# Nanobody replacements at the surface of a CENP-V/GFA domain

The target is a CENP-V/GFA domain-containing protein from leotiomyceta.

Target sequence: MSQKPSSPPTTVTGSCLCQAVKYTVSGSPRGTVLCHCSNCQKTTGSAFANNLRVLKSKLTILSGEDKIKCHKDSNTKSGIELSRYFCGDCGSPVYLTNPEFQGLVVLYTGCIDTDAKHERPRGEMFGENTRKWFAGVEGASKL

Starting nanobody, numbered sequentially like the target: QVQLQESGGGLVQPGGSLRLSCAASGTDDYVDPDGWYRQAPGKERELVASIIFLVGIKYAESVEGRFTISRDNVKNTLYLQMNSLKPEDTAMYYCRDELLRSWGQGTQVTVSS

Here is the predicted structure of the unmutated complex.
């Protein structure tokens, strides 16, 4: 009944709808945050995005990097231009980057395949844009 | 588990300046401190400043214009530049990762003549 004394290096695996883009994340992810801003609603085609912030150095694109396309989103409240990455073959939103947060990547959790997809979001952003039929996530911090 | 470590506190005269730092240590690579709080003796812990991904920066009214929060995203280190310090700023200062609800150990700031 022996276990490795160190933590496993990979806790997240994800893929786009068509499976062309695949990735892993190593280490212990910090948890997820719902974003209710209109750009996240449009990007995901949903009531919100659920976002996982990871260190760029911990993200590995296993396949399909040549399929990933980028949309530069300059229409943000802060005026900061975000880079939103998606699979060019199937349209799945994969991740985004923010130049004010260099070294970090935000994964859209809709592409996560492992048990991390079941983690309760720990926070919510832009709660004023929450759909009227959604009560929010119990216990989540209001960021 | 999660370990946040503040530094840069100390004793300073009114009108002086201090710069606080908060770094994550230990085995958790995803700890990301994003807020400074303070607690004076006999008082509740209060938010001083926060810097939240995509939300932006917020300051307590009592420190706005005097304090500046910033971060080094590569080192994952949070800073608080405190200028024009007043005796009312005397407190233990804590950094926090709001998402993980984690606190640092605190660093004492004392402003007195």
């Amino acid at each position: 009944m022996s276990q490795k004394p160190s933590s496993p290096p990979t806790t997240v695996t994800g893929s786009c709808l068509c499976q062309a883009v695949k990735y892993t994340v190593s280490g212990s992810p910090r948890g997820t945050v719902l974003c209710h801003c209109s750009n996240c609603q449009k990007t995901t085609g949903s009531a919100f995005a659920n976002n996982l912030r990871v260190l760029k150095s911990k993200l590995t694109i296993l396949s399909g990097e040549d399929k990933i396309k980028c949309h530069k989103d300059s229409n943000t409240k802060s005026g900061i231009e975000l880079s939103r990455y998606f699979c060019g073959d199937c349209g799945s939103p994969v991740y985004l980057t923010n130049p004010e947060f260099q070294g970090l990547v935000v994964l859209y959790t809709g592409c996560i395949d492992t048990d991390a997809k079941h983690e309760r979001p720990r926070g919510e952003m832009f709660g004023e844009n929450t759909r009227k039929w959604f009560a929010g996530v119990e216990g989540a911090s209001k960021l | 588990q999660v370990q946040l470590q503040e530094s840069g506190g100390g004793l300073v005269q009114p009108g002086g300046s201090l710069r606080l730092s908060c770094a994550a240590s230990g085995t958790d690579d995803y700890v990301d401190p994003d807020g400074w709080y303070r607690q004076a003796p006999g008082k509740e812990r209060e938010l001083v400043a926060s810097i939240i991904f995509l939300v932006g920066i917020k300051y307590a009214e009592s420190v706005e214009g005097r304090f500046t929060i910033s971060r080094d995203n590569v080192k994952n280190t949070l800073y608080l530049q405190m200028n024009s310090l007043k005796p009312e700023d005397t407190a233990m200062y804590y950094c926090r990762d709001e998402l993980l609800r984690s606190w640092g150990q605190g660093t004492q700031v004392t402003v007195s003549s």

All structures and binding outcomes here are computed predictions, not laboratory measurements.

## The three binding loops

What happens with Y30L in the binder's CDR1 and I52R in its CDR2?

Result: Predicted binding is about the same, and the starting design stays. Tyr30 lies against target Arg30, Val54 and Leu55, whereas the smaller leucine meets target Pro29 and Arg30 and loses a backbone hydrogen bond. Arg52 touches target Leu143 as isoleucine does, presumably through its aliphatic stem.

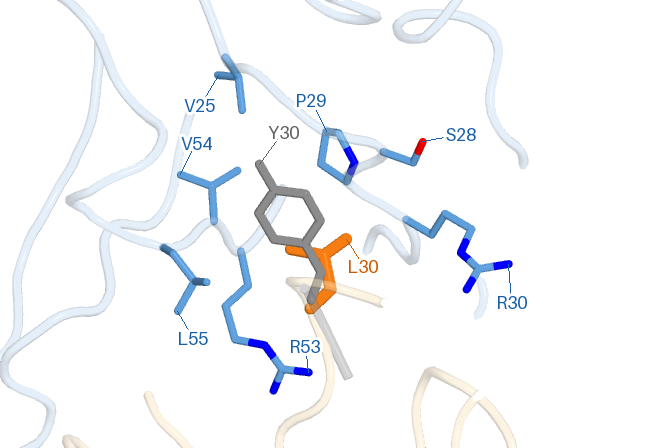
Y30L near target Pro29, Arg30, Val54 and Leu55, with the old side chain gray, the new one orange and target residues blue. Dashes in these pictures mark polar contacts in a single prediction; the discussion ignores those that don't recur across predictions.

How does R101P in CDR3 fare?

Result: It is computed to be neutral and is not kept. Proline gives up Arg101's hydrogen bonds to target Ser141 and the Gly139 backbone. Either these contribute little, or small shifts in CDR2 compensate.

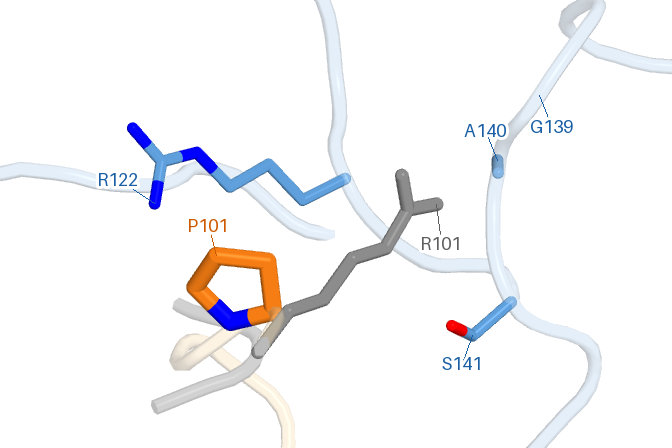
R101P beside target Arg122, Gly139 and Ser141.

What do I52F and V55M do together in CDR2?

Result: This variant is predicted to bind more tightly and becomes the best design so far. Phe52 retains target Leu143 and adds Met125, while Met55 retains both of those and adds target Phe126. The larger nonpolar side chains probably cover this hydrophobic patch more fully, though their separate shares are unknown.

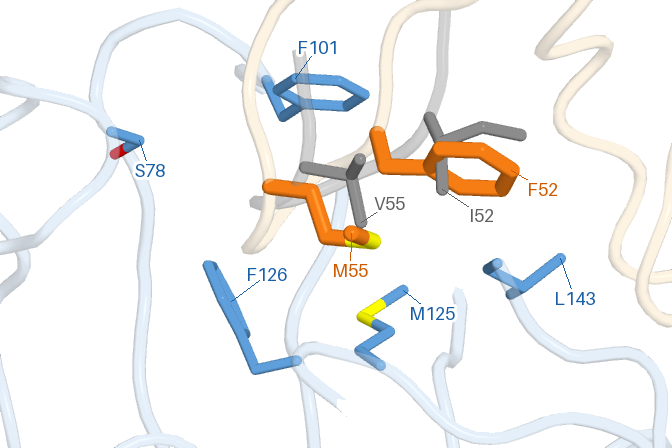
I52F and V55M with target Met125, Phe126 and Leu143.

## Around target Arg30 and Arg53

What follows from D32H in CDR1 with L100H in CDR3?

Result: Computed binding hardly changes, so neither is carried forward. His32 lacks aspartate's negative charge but still hydrogen-bonds to target Arg53. His100 exchanges leucine's packing against target Arg30 for a hydrogen bond to its backbone. These trades appear to balance.

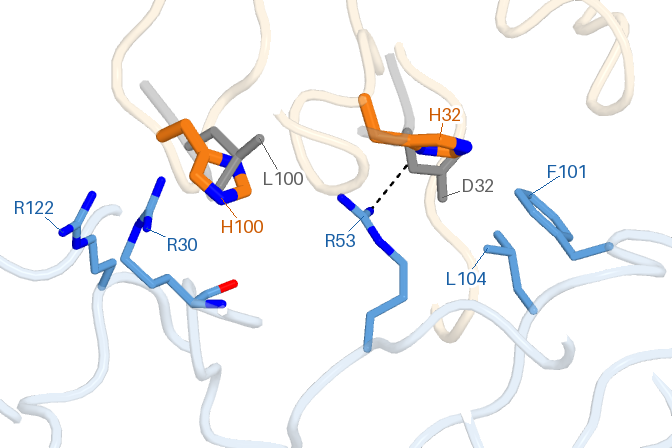
D32H and L100H with target Arg30, Arg53 and Leu104.

What is the effect of D28W in CDR1?

Result: It is computed to be unfavorable. Asp28 has no stable target partner, and tryptophan only grazes target Ser28 and Arg30. Elsewhere, binder Phe52 loses target Met125, and binder Asn73 loses target Glu100 and Phe101. The bulky ring may shift the binder while offering little itself.

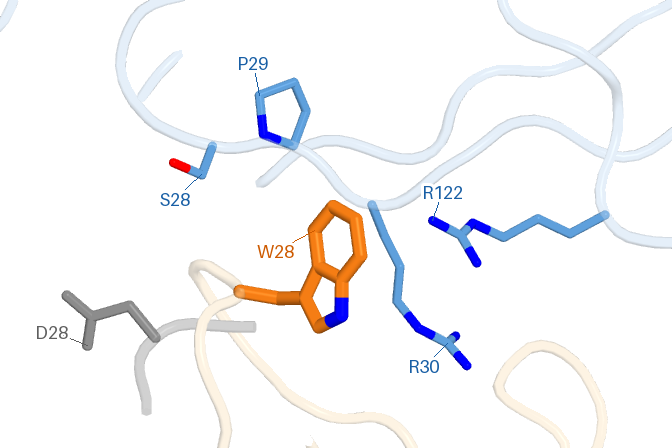
D28W near target Ser28 and Arg30, with the old binder superimposed on the new pose.

How does Y30W in CDR1 compare with the best design so far?

Result: The variant is predicted to bind more weakly. Tyrosine hydrogen-bonds to the target's Ser26 backbone and rests against its Ser28, Pro29, Val54 and Leu55. Tryptophan keeps Leu55 but otherwise moves to target Arg30, Arg53 and Leu104. Binder Asp97 loses its salt bridge to that Arg53, perhaps through crowding by the larger ring.

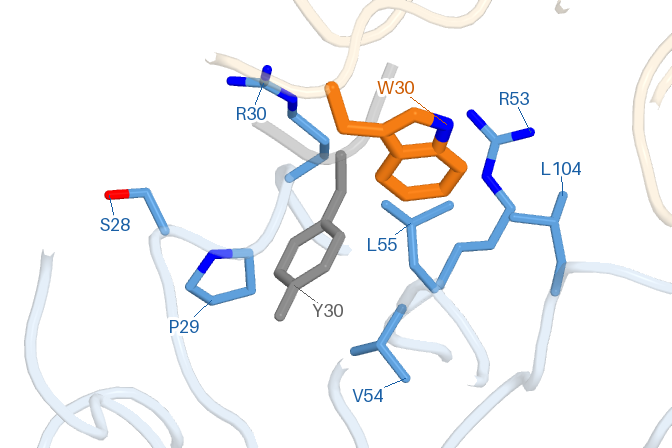
Y30W among target Arg30, Arg53, Leu55 and Leu104.

## The hydrophobic surface at target Phe101 and Met125

What happens when F53R in CDR2 accompanies R101K in CDR3?

Result: The pair is computed to be strongly unfavorable. Phe53 sits among target Leu96, Thr97, Asn98, Phe101 and Val106. Arginine loses much of that packing and brings a positive charge close to the target's own Arg53. Lys101, meanwhile, loses hydrogen bonds to the target's Arg122 and Gly139 backbones. Charge repulsion is a plausible cause, but this variant does not isolate it.

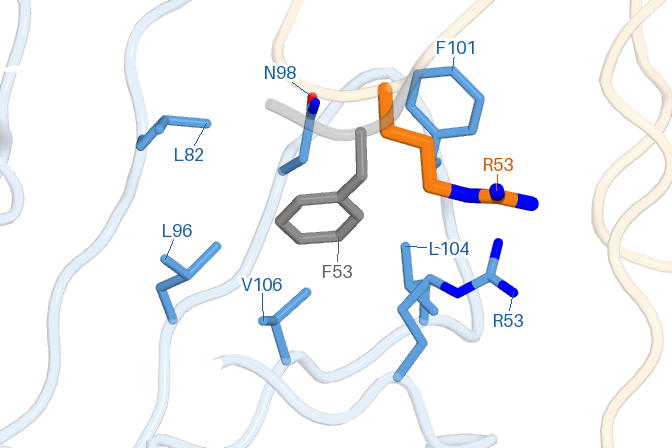
F53R with target Arg53, Phe101, Leu104 and Val106.

What does F52V do in CDR2?

Result: Weaker binding is predicted. Phenylalanine presses against target Met125 and Leu143, while valine merely brushes target Phe101 and Met125. This single replacement suggests that the position needs enough reach to cover the patch.

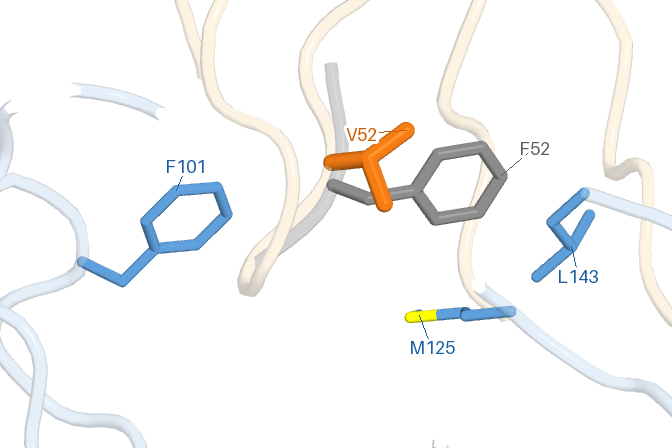
F52V beside target Phe101, Met125 and Leu143.

How does CDR3 respond to L99F?

Result: The replacement is computed to be unfavorable. Leu99 contacts target Gly31, Val33 and Arg53, and its backbone hydrogen-bonds to target Arg122. Phenylalanine keeps only Val33 and turns toward target Gly123, Met125 and Leu143. The new packing apparently cannot repay what is lost.

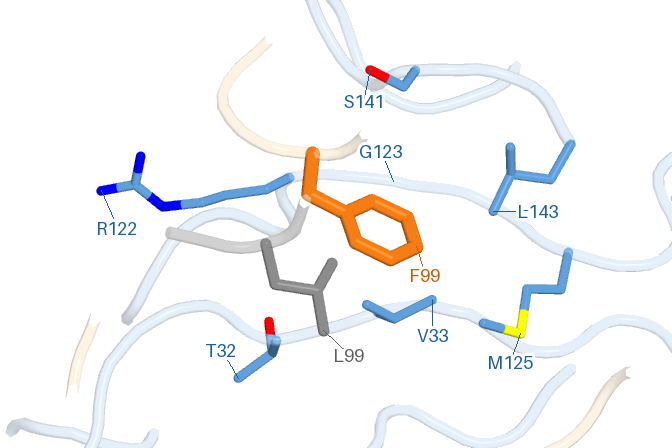
L99F with target Val33, Arg122, Met125 and Leu143.

What comes of pairing Y30S in CDR1 with F53I in CDR2?

Result: Predicted binding is essentially unchanged, and the pair is set aside. Ser30 trades tyrosine's broad contacts for target Arg30 alone. Ile53 keeps target Asn98, Phe101 and Val106, exchanging Leu96 and Thr97 for Leu104. Both rings may be dispensable, or a gain at one position may hide a loss at the other.

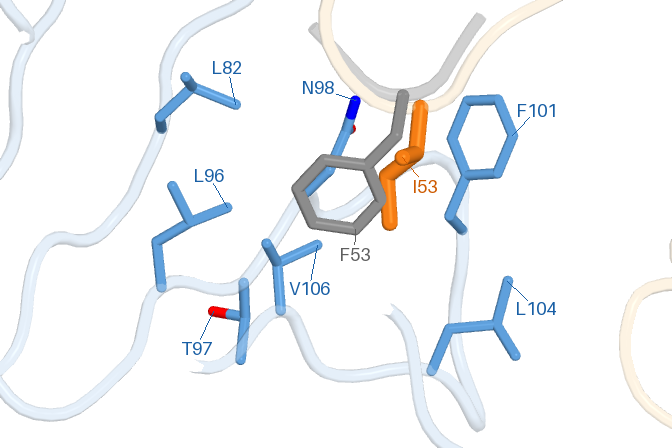
F53I among target Asn98, Phe101, Leu104 and Val106.

## The CDR1 and CDR3 edges and the CDR2 core

What is the combined effect of P33I in CDR1 with L100I and R101K in CDR3?

Result: The combination is computed to be favorable and becomes the best design so far. Local contacts do not explain why. Position 33 has no lasting target contact before or after, Ile100 leaves target Arg30 and only skims Arg122, and Lys101 keeps just the hydrogen bond to target Gly139. Binder Asp29 does gain contacts with target Gly27 and Ser28, so CDR1 may have resettled, but no single replacement can be credited.

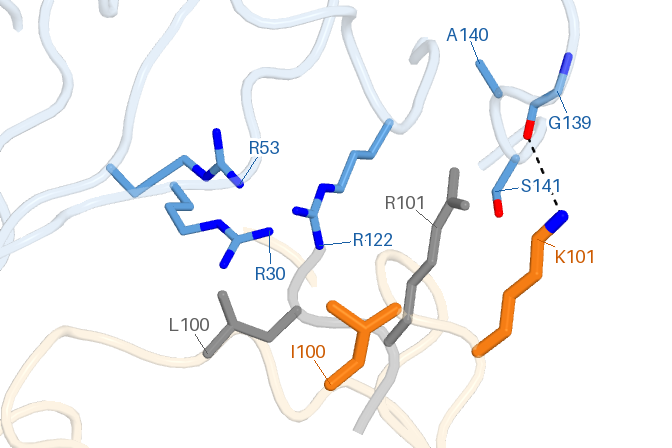
L100I and R101K with target Arg30, Arg122 and Gly139.

How do F53W and L54F fare in CDR2?

Result: This variant is predicted to bind more weakly. Trp53 exchanges target Asn51 and Met125 for Leu96 and Asn98, while Phe54 exchanges target Leu82 for Leu96 and Phe126. Binder Asn73 also loses its hydrogen bond to target Gln102. Two enlarged neighbors may be too bulky to seat well together.

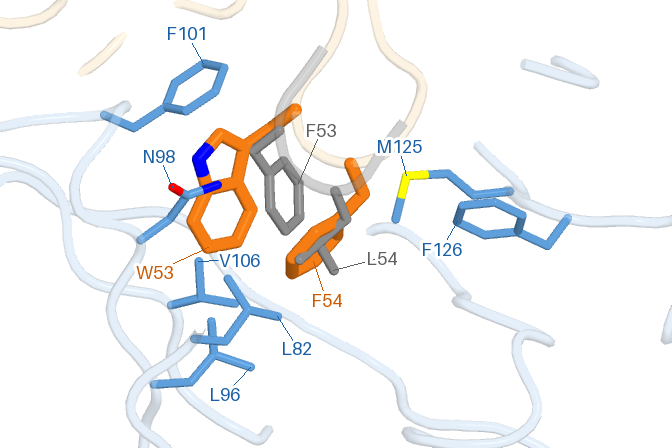
F53W and L54F with target Leu82, Leu96, Phe101 and Phe126.

What does D29L change in CDR1?

Result: It is computed to be unfavorable. Leucine still lies against target Gly27 and Ser28, but cannot make aspartate's salt bridge to target Lys58 or its hydrogen bond to the Ser28 backbone. Those polar interactions seem to be what makes this position useful.

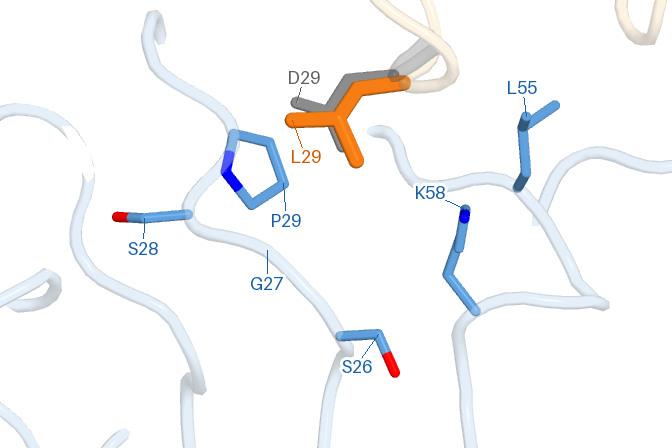
D29L beside target Gly27, Ser28 and Lys58.

What happens with F53V in CDR2?

Result: The variant is predicted to bind more tightly, making it the best design so far. Valine retains target Arg53, Phe101 and Val106, and swaps Asn51 and Met125 for Asn98 and Leu104. Neighboring binder Leu54 gains target Leu96. A compact nonpolar side chain may let the loop settle more snugly.

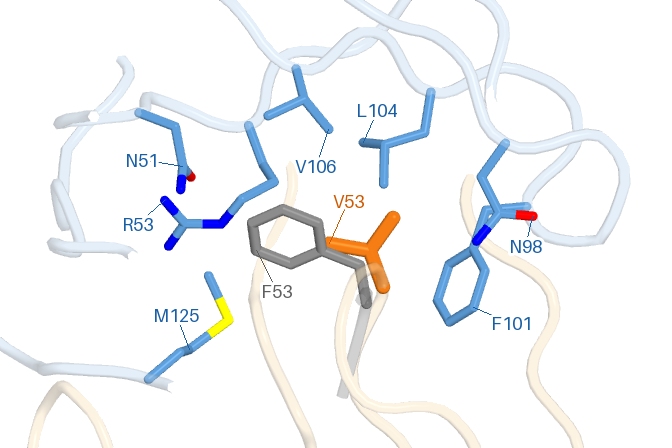
F53V among target Arg53, Asn98, Phe101, Leu104 and Val106.

What follows from D29M and D32G in CDR1 together with L54Y in CDR2?

Result: Much weaker binding is predicted. Met29 loses the salt bridge to target Lys58, and Gly32 loses the one to target Arg53, although binder Asp34 now pairs with that arginine. Tyr54 leaves target Leu82, reaches Val106 and Phe126, and hydrogen-bonds to Asn51, while binder Val53 loses target Asn98 and Leu104. Lost charges, crowding in CDR2 or both could be responsible.

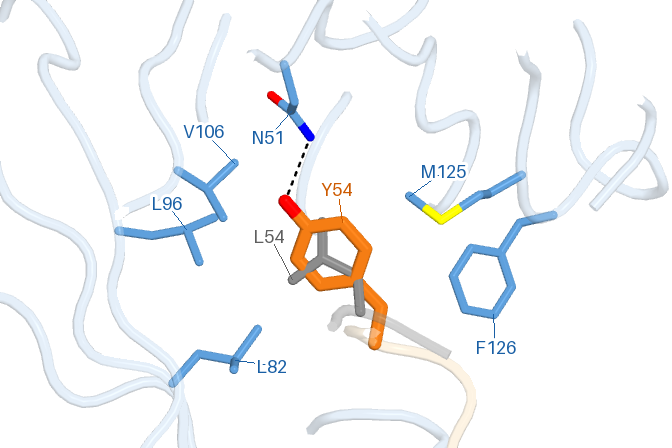
L54Y with target Asn51, Leu96, Met125 and Phe126.

## The whole interface

The best design overall carries P33I, I52F, F53V, V55M, L100I and R101K. It is predicted to bind much more tightly than the starting nanobody, with a confidently modelled interface.

Final sequence: QVQLQESGGGLVQPGGSLRLSCAASGTDDYVDIDGWYRQAPGKERELVASIFVLMGIKYAESVEGRFTISRDNVKNTLYLQMNSLKPEDTAMYYCRDELIKSWGQGTQVTVSS

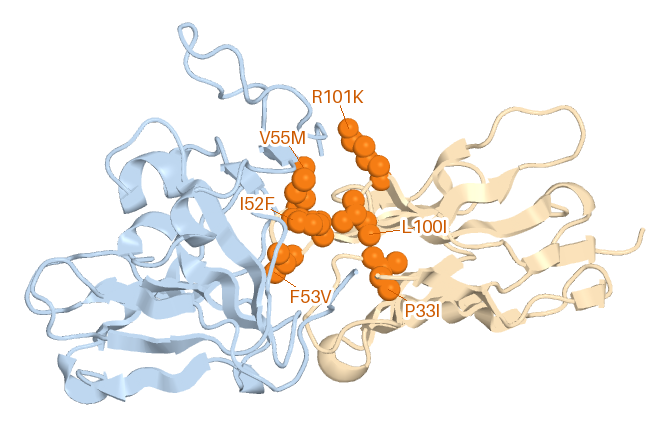
The final complex, with the target pale blue, the binder pale orange and side chains that differ from the start as orange spheres.

The predictions favor a hydrophobic CDR2 with size matched to each site. Large side chains, Phe52 and Met55, cover target Met125 and Leu143. Compact Val53 fits against target Phe101, Leu104 and Val106, and Leu54 meets target Leu82, Leu96 and Met125.

Around this core, they favor Asp29 facing target Lys58 and Leu99 beside target Val33. Binder Asp32 pairs with target Arg53, though a hydrogen-bonding histidine appears tolerable. Binder positions 100 and 101 accept varied side chains, and position 30 accepts smaller ones in the combinations tried.

They disfavor tryptophan at binder position 28 or 30, loss of the acid at 29, shrinking 52 to valine, and phenylalanine at 99. Less certainly, since the evidence comes from combined replacements, they also disfavor glycine at 32, positive charge or tryptophan at 53, and aromatic rings at 54.